Student: Which surface does this nanobody cover on its target, a glutaredoxin-related protein from unclassified Caudoviricetes?

Target: MFKIYGRNGCSSCVQAKALLESKGIPLEYLSIGKDYDLQKFMSFNPSHKTFPLITRVVEGVEKYVGGLTELKEILK

Starting nanobody: QVQLVESGGGSVQAGGSLRLSCAASGSISDLVLVAWFRQAPGKGREGVAVIEGTTRYADAVKGRFTISQDNAKNTLYLQMNSLKPEDTAMYYCAASLLVDEGGDRLEESIYDYWGQGTQVTVSS

Computed backbone of the complex, before any changes:
């Protein structure tokens, strides 16, 4: 299962969601200010400063993946 | 919170130069994107120059304007050379904590923080 940490109006966030949905992969979409805050966003990788930020949950463990570019790489 | 305060605006003859400053304060260590925008009378606010690792400029100012920053002073600068009457506008400093992957960095809607503006008037 993937988690997408995004914001309202983020085109690349919508693309990440659509990519996972097109492959039938379970996902959770989270919006900054509604579902999480900046501190949570920065906690995964302080160098990751772009929306979306994507993680993968495997056996209850959430692991950092990257942004849309990194997601495309792991799903090809 | 981030506060931005512009200064250095004024009146100048065409062909002249001005240097705008933008002092940043507050929680500024997390800022990713800092930029200058301008709004001429009767027009929308348009991007002029931005820093995110590298510099980018609107076509209308390339070769004449230079954006830079001094991290020790938390200050963003816009050096404006060879000024033209069409450069007359209110100039705004803007900043963002996060950006959209692949987004247009000169797009006004991605900036979270804005200064009050400083007027630049270029007379012929």
């Amino acid at each position: 299962m993937f988690k997408i940490y995004g914001r309202n109006g983020c085109s690349s966030c919508v693309q990440a969601k659509a990519l996972l949905e097109s492959k039938g992969i379970p996902l959770e979409y989270l919006s900054i200010g509604k579902d999480y805050d900046l501190q949570k966003f920065m906690s995964f990788n302080p160098s990751h400063k772009t929306f979306p930020l994507i993680t993968r949950v495997v056996e209850g463990v959430e692991k950092y993946v990257g942004g849309l570019t990194e997601l495309k790489e792991i799903l090809k | 919170q981030v506060q931005l305060v512009e200064s250095g605006g004024g009146s100048v003859q065409a062909g002249g130069s001005l240097r705008l400053s933008c002092a940043a304060s507050g929680s500024i260590s997390d800022l990713v994107l800092v930029a200058w925008f301008r709004q001429a009378p009767g027009k929308g606010r348009e991007g002029v120059a931005v820093i995110e690792g590298t510099t980018r400029y609107a076509d209308a100012v390339k070769g004449r304007f230079t954006i830079s920053q001094d991290n020790a002073k938390n200050t963003l600068y816009l050096q404006m050379n060879s000024l033209k009457p069409e450069d007359t506008a209110m100039y705004y400093c803007a900043a963002s904590l996060l950006v959209d992957e692949g987004g247009d960095r000169l797009e006004e809607s991605i900036y979270d923080y804005w200064g009050q503006g400083t007027q630049v008037t270029v007379s012929s």

Tutor: Numbering each chain sequentially, it covers the target's Lys49–Phe51 loop, hydrophobic Leu38 and Phe41, and a stretch including Arg7, Cys10, Ser12, Leu68 and Thr69. All structures and binding outcomes here are computed, not measured. Each variant builds on the best design so far, and only improvements are kept.

Student: In the binder's CDR3, Asp100 forms a salt bridge with target Arg7 and rests against Cys10, while Arg105 grazes Thr50. Is D100E with R105L an improvement?

Tutor: No, it's a predicted step backward. No reliable pose emerges, so the cause is unclear.

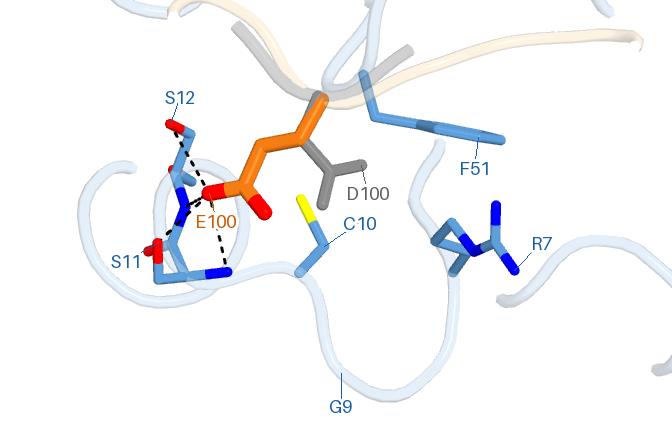
D100E near target Arg7 and Cys10, with the old side chain gray, the new orange and target residues blue. Only one of the repeated predictions is pictured each time, with dashes for its possible hydrogen bonds; some don't hold up in repeat predictions, and the text doesn't count them.

Student: Binder Leu97 brushes Leu38, Leu98 nestles against Leu38, Phe41, Lys49 and Phe51, and Val99 pairs its backbone with Lys49 and Phe51. How does L97Y, L98D and V99I fare?

Tutor: Far worse in the prediction, without a dependable pose. Burying aspartate's charge in a hydrophobic patch is plausibly costly.

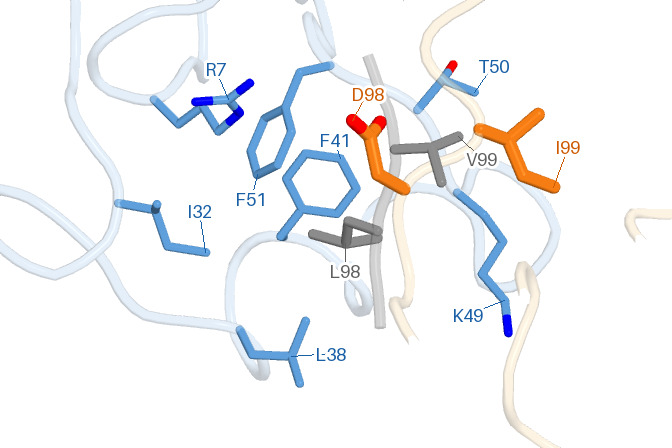
L98D and V99I, laid onto the earlier pose, near target Leu38, Phe41 and Phe51.

Student: Val32, in CDR1, leans on target Lys49. What does V32Q do to the bound state, alongside D100L at the salt bridge?

Tutor: The modelled complex is greatly destabilised and its pose uncertain. Leucine cannot pair with Arg7's charge, which may contribute.

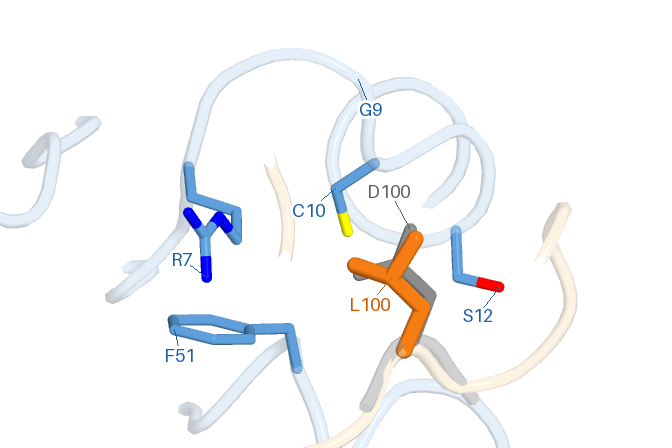
D100L near target Arg7 and Cys10.

Student: Binder Glu101 hydrogen-bonds to Ser12 and Phe51 through its backbone, and to Leu68 and Thr69 through its side chain. Does E101P with L98E and D100L improve things?

Tutor: No, it's a large predicted setback, with no trustworthy pose. Proline lacks a backbone NH, and the other mutations remove hydrophobic packing and a salt bridge, so all are suspects.

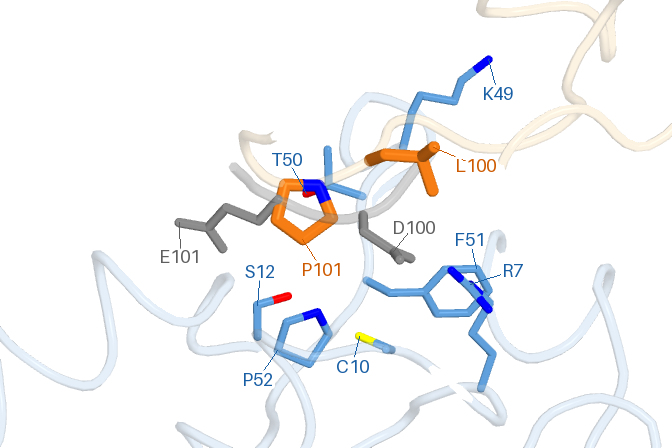
E101P and D100L, laid onto the earlier pose, near target Arg7, Ser12 and Phe51.

Student: How does V32A, beside Lys49, fare with L106F, at a CDR3 position without steady target contact?

Tutor: Far better, by prediction, and both are kept. Ala32 still meets Lys49, binder Ser29 gains a backbone hydrogen bond to it, and Leu97 settles against Leu38. Phe106 makes no lasting contact. The loops may sit better, but neither mutation can be credited alone.

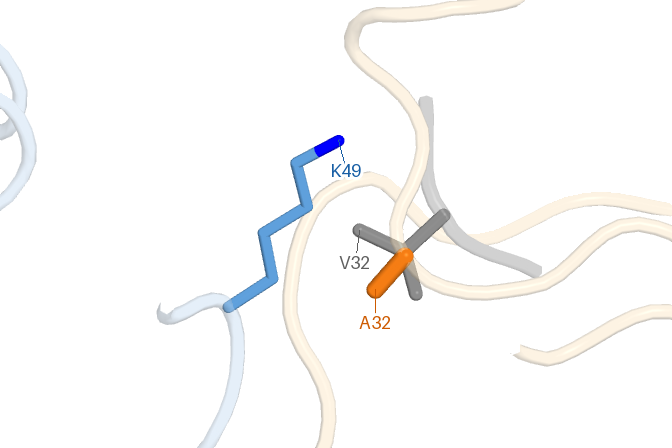
V32A beside target Lys49.

Student: Leu97 now lies against Leu38, while binder Ile110 and Asp112 have no steady contact. What is the impact of L97Y, I110Q and D112S?

Tutor: The computed complex is stabilised, so these carry forward. Tyr97 stays against Leu38, Gln110 skims Arg7, and Ser112 stays clear. The backbone bond to Lys49 passes from Ser29 to Asp30. The ring may suit Leu38's hydrophobic surface, though its contribution isn't isolated.

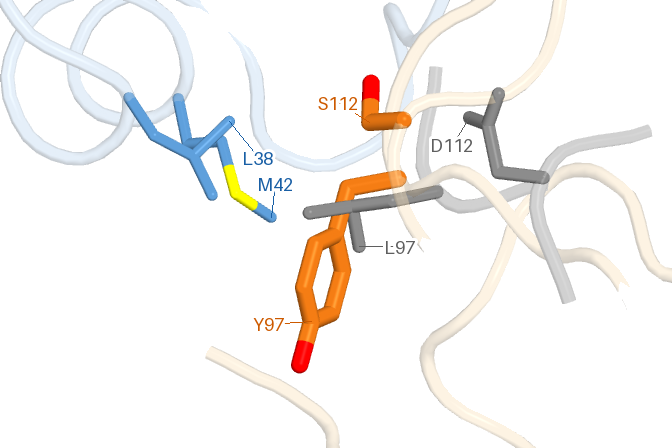
L97Y and D112S, with target Leu38 and Met42.

Student: Ala32 touches Lys49, and Leu98 fills the hydrophobic patch. Is A32K with L98G an improvement?

Tutor: No, predicted binding weakens. The pose shifts: Lys32 only grazes Leu38, Gly98 hardly reaches Arg7 and Phe51, and Tyr97 moves to Ile32 and Phe51. Binder Ser109 gains a bond to Arg7, but Asp30 and Val99 lose theirs to Lys49. Removing leucine's bulk probably unseats the loop.

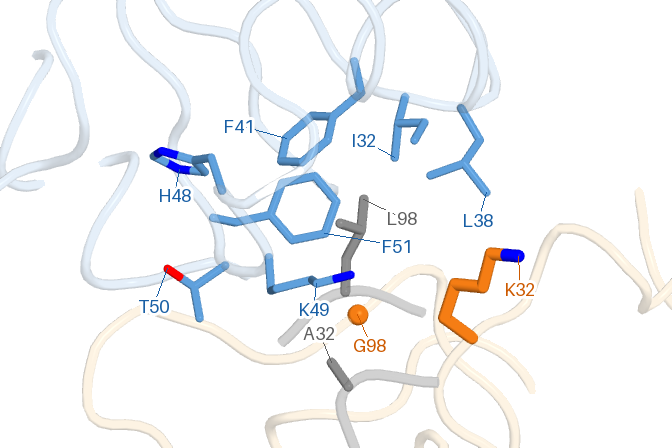
L98G and A32K near target Leu38, Phe41, Lys49 and Phe51.

Student: Asp30 and Val99 both bond to Lys49 through their backbones, and Asp100 pairs with Arg7. How does D30T, V99Y and D100Y fare?

Tutor: Much worse, as modelled. Thr30 loses contact. Tyr99 keeps the backbone bonds and adds Thr50, while Tyr100 hydrogen-bonds to Arg7 and lies against Cys10 and Phi51's ring, that is, Phe51. Extra packing apparently cannot replace the lost interactions.

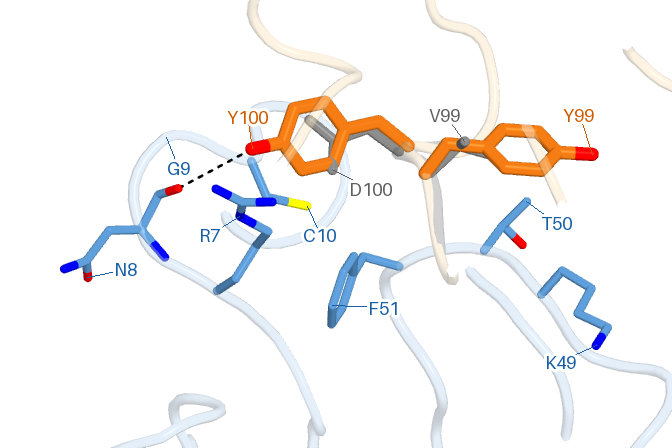
D100Y and V99Y near target Arg7, Cys10 and Thr50.

Student: CDR1's Leu31 and Leu33 have no steady target contact. How do L31F and L33V affect the bound state?

Tutor: It's predicted to be stabilised, and both stay. Phe31 just brushes Lys49 and Val33 has no lasting contact, which leaves the gain unexplained.

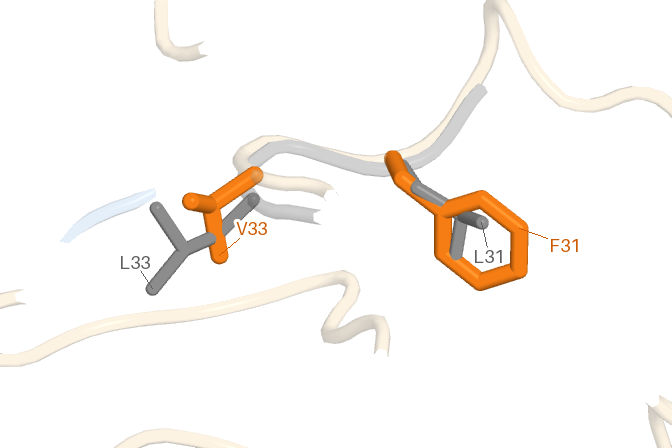
L31F and L33V, with no target residue close enough to draw.

Student: Does D30E with V99E, at those two backbone-bonding positions, improve on the best design so far?

Tutor: No, the prediction is worse. Glu99 keeps its bonds to Lys49 and Phe51, but Glu30 only skims Lys49. Losing that hydrogen bond may matter, and neither glutamate forms a salt bridge.

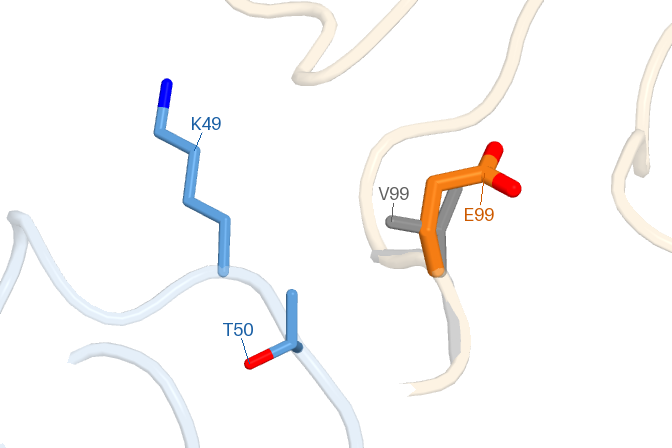
V99E beside target Lys49 and Thr50.

Student: How does L98M, in the hydrophobic patch, fare with D100E, at the Arg7 salt bridge?

Tutor: Far worse, computationally. Met98 touches the same residues, and Glu100 keeps the salt bridge and Cys10 contact. The contacts don't explain the drop; side-chain shape and length may matter.

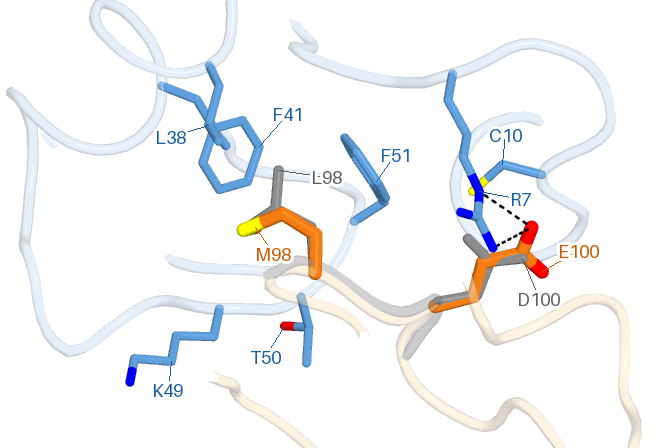
L98M and D100E near target Arg7, Leu38 and Phe51.

Student: Tyr97 rests on Leu38, Leu98 on the patch, and Asp100 by Arg7. What is the impact of Y97W, L98Y and D100S?

Tutor: Strong predicted destabilisation, with no credible pose. Larger rings may crowd the patch, while serine gives up the charge.

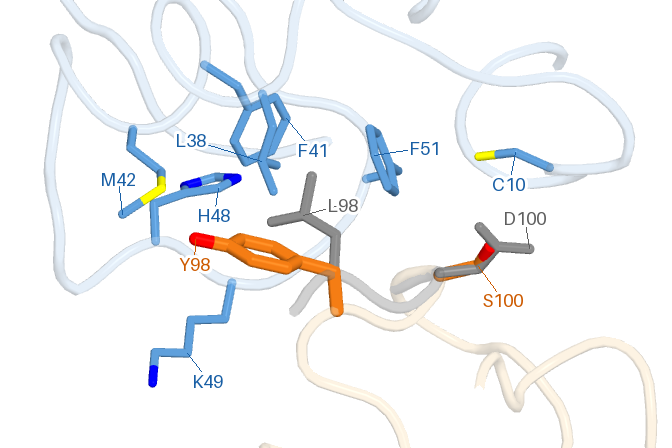
L98Y and D100S near target Cys10, Phe41 and Phe51.

Student: Phe31 brushes Lys49, and Val99 pairs with the target's backbone. Is F31W with V99Q an improvement?

Tutor: No, it's expected to bind less well, although both contacts persist. Valine favors an extended backbone, which might help this pairing, but that is conjecture.

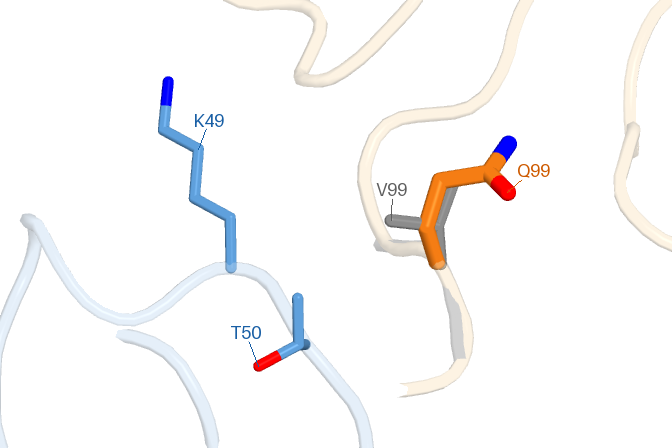
V99Q beside target Lys49 and Thr50.

Student: How does F31Y, again by Lys49, fare with D100N, at the salt bridge?

Tutor: Worse, in the model. Tyr31 still grazes Lys49. Asn100 hydrogen-bonds to Arg7 and Gly9's backbone and touches Cys10, but being neutral, it probably holds arginine less firmly.

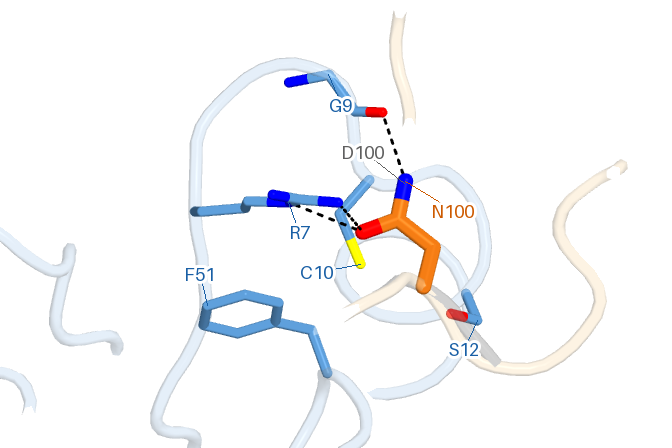
D100N near target Arg7, Gly9 and Cys10.

Student: Ala32 meets Lys49, and CDR2's Thr55 has no steady contact. What do A32V and T55P do to the bound state?

Tutor: It's essentially unaltered in the prediction, so neither is kept. Val32 touches Lys49, Pro55 stays clear, and Asp30 loses its bond. This suggests that the bond is dispensable, and that alanine alone may not explain the earlier gain.

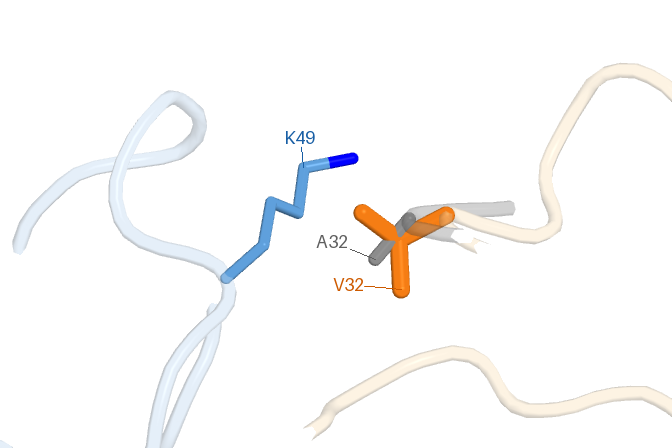
A32V beside target Lys49.

Student: Does Y97F, against Leu38, with D100S, opposite Arg7, improve things?

Tutor: No, predicted binding falls sharply. Phe97 retains Leu38, but Ser100 scarcely reaches Arg7, Cys10 and Phe51. Ser109 gains a backbone bond to Arg7, and Glu101 no longer sits near the target's like-charged Glu70, yet the missing salt bridge likely outweighs both.

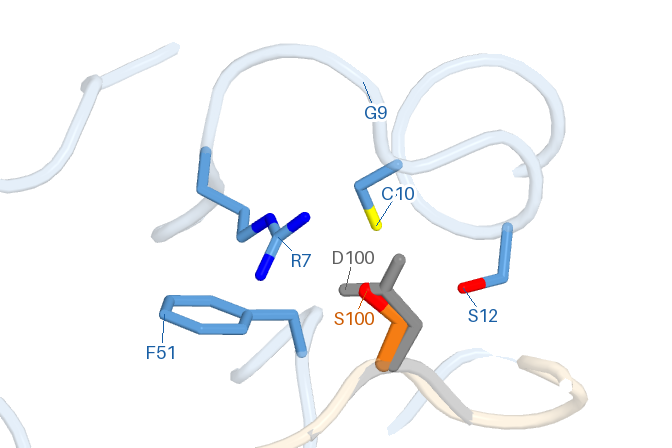
D100S near target Arg7, Cys10 and Phe51.

Student: Binder Ser29 grazes Lys49, Asp100 pairs with Arg7, and Glu101 bonds to Leu68 and Thr69. How does S29Q, D100Y and E101W fare?

Tutor: Far worse by prediction, with no settled pose. Replacing both acids with bulky rings plausibly disrupts their polar contacts.

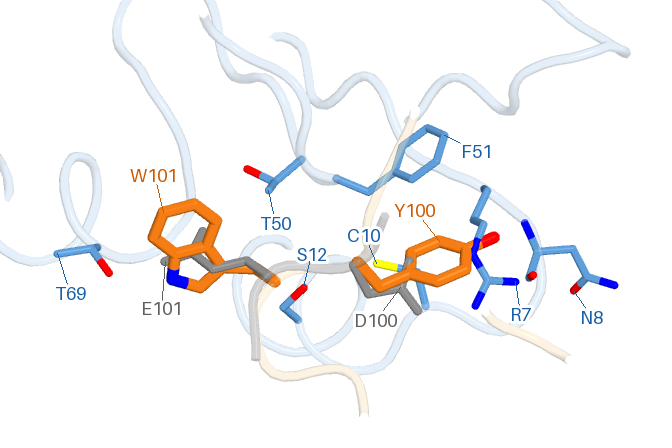
E101W and D100Y, laid onto the earlier pose, near target Arg7, Ser12 and Thr69.

Student: Tyr97 touches Leu38, Val99 bonds to Lys49 and Phe51, and Glu101 reaches Leu68 and Thr69. What is the impact of Y97E, V99L and E101V?

Tutor: The modelled complex is greatly destabilised. Glu97 still touches Leu38, and the backbone bonds at 99 and 101 survive. Val101 adds Thr50 but loses Leu68 and Thr69. Their backbone NH groups probably favor a carboxylate, though charge beside Leu38 may also hurt.

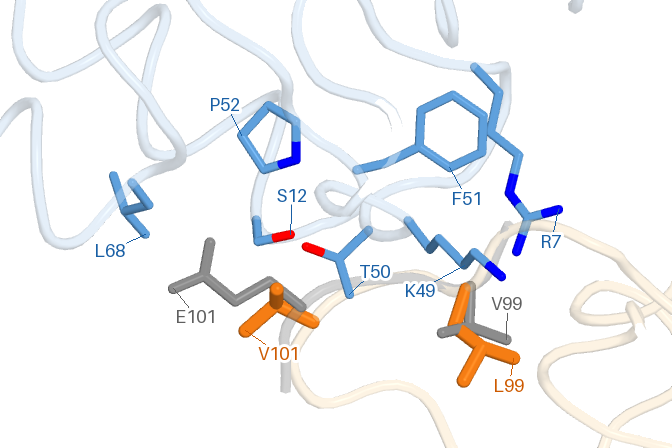
E101V and V99L near target Ser12, Thr50, Phe51 and Leu68.

Student: Which design is best overall?

Tutor: The one carrying L31F, V32A, L33V, L97Y, L106F, I110Q and D112S. It has a confident modelled interface and is predicted to bind far better than the start.

Final nanobody: QVQLVESGGGSVQAGGSLRLSCAASGSISDFAVVAWFRQAPGKGREGVAVIEGTTRYADAVKGRFTISQDNAKNTLYLQMNSLKPEDTAMYYCAASYLVDEGGDRFEESQYSYWGQGTQVTVSS

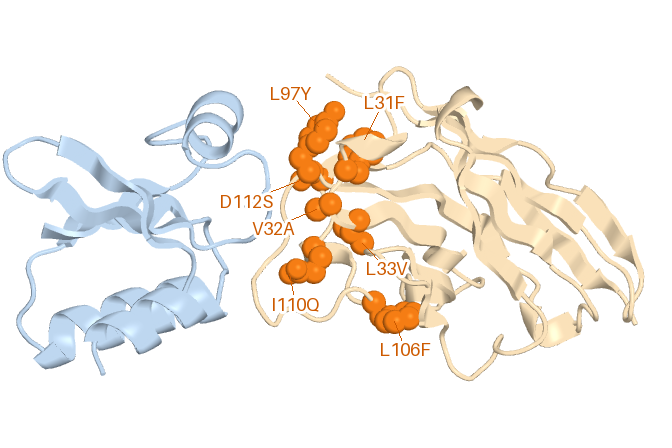
The final complex, with the target pale blue, the binder pale orange and changed side chains as orange spheres.

Student: So what does this target want from a binder?

Tutor: The predictions favor keeping binder positions 98 to 101 intact: leucine against Leu38, Phe41 and Phe51; valine pairing its backbone with Lys49 and Phe51; aspartate opposite Arg7; and glutamate bonding to Leu68 and Thr69. Every variant altering that stretch does worse, though always with multiple mutations, so individual effects remain inferences.

The predicted gains come around that core, in designs with tyrosine at 97 against Leu38 and a small hydrophobic residue at 32 beside Lys49. The models argue against charge or a cavity at 98, bulky rings at 98 to 101, and removing either acid. Even similar replacements that preserve the contacts can lower predicted binding.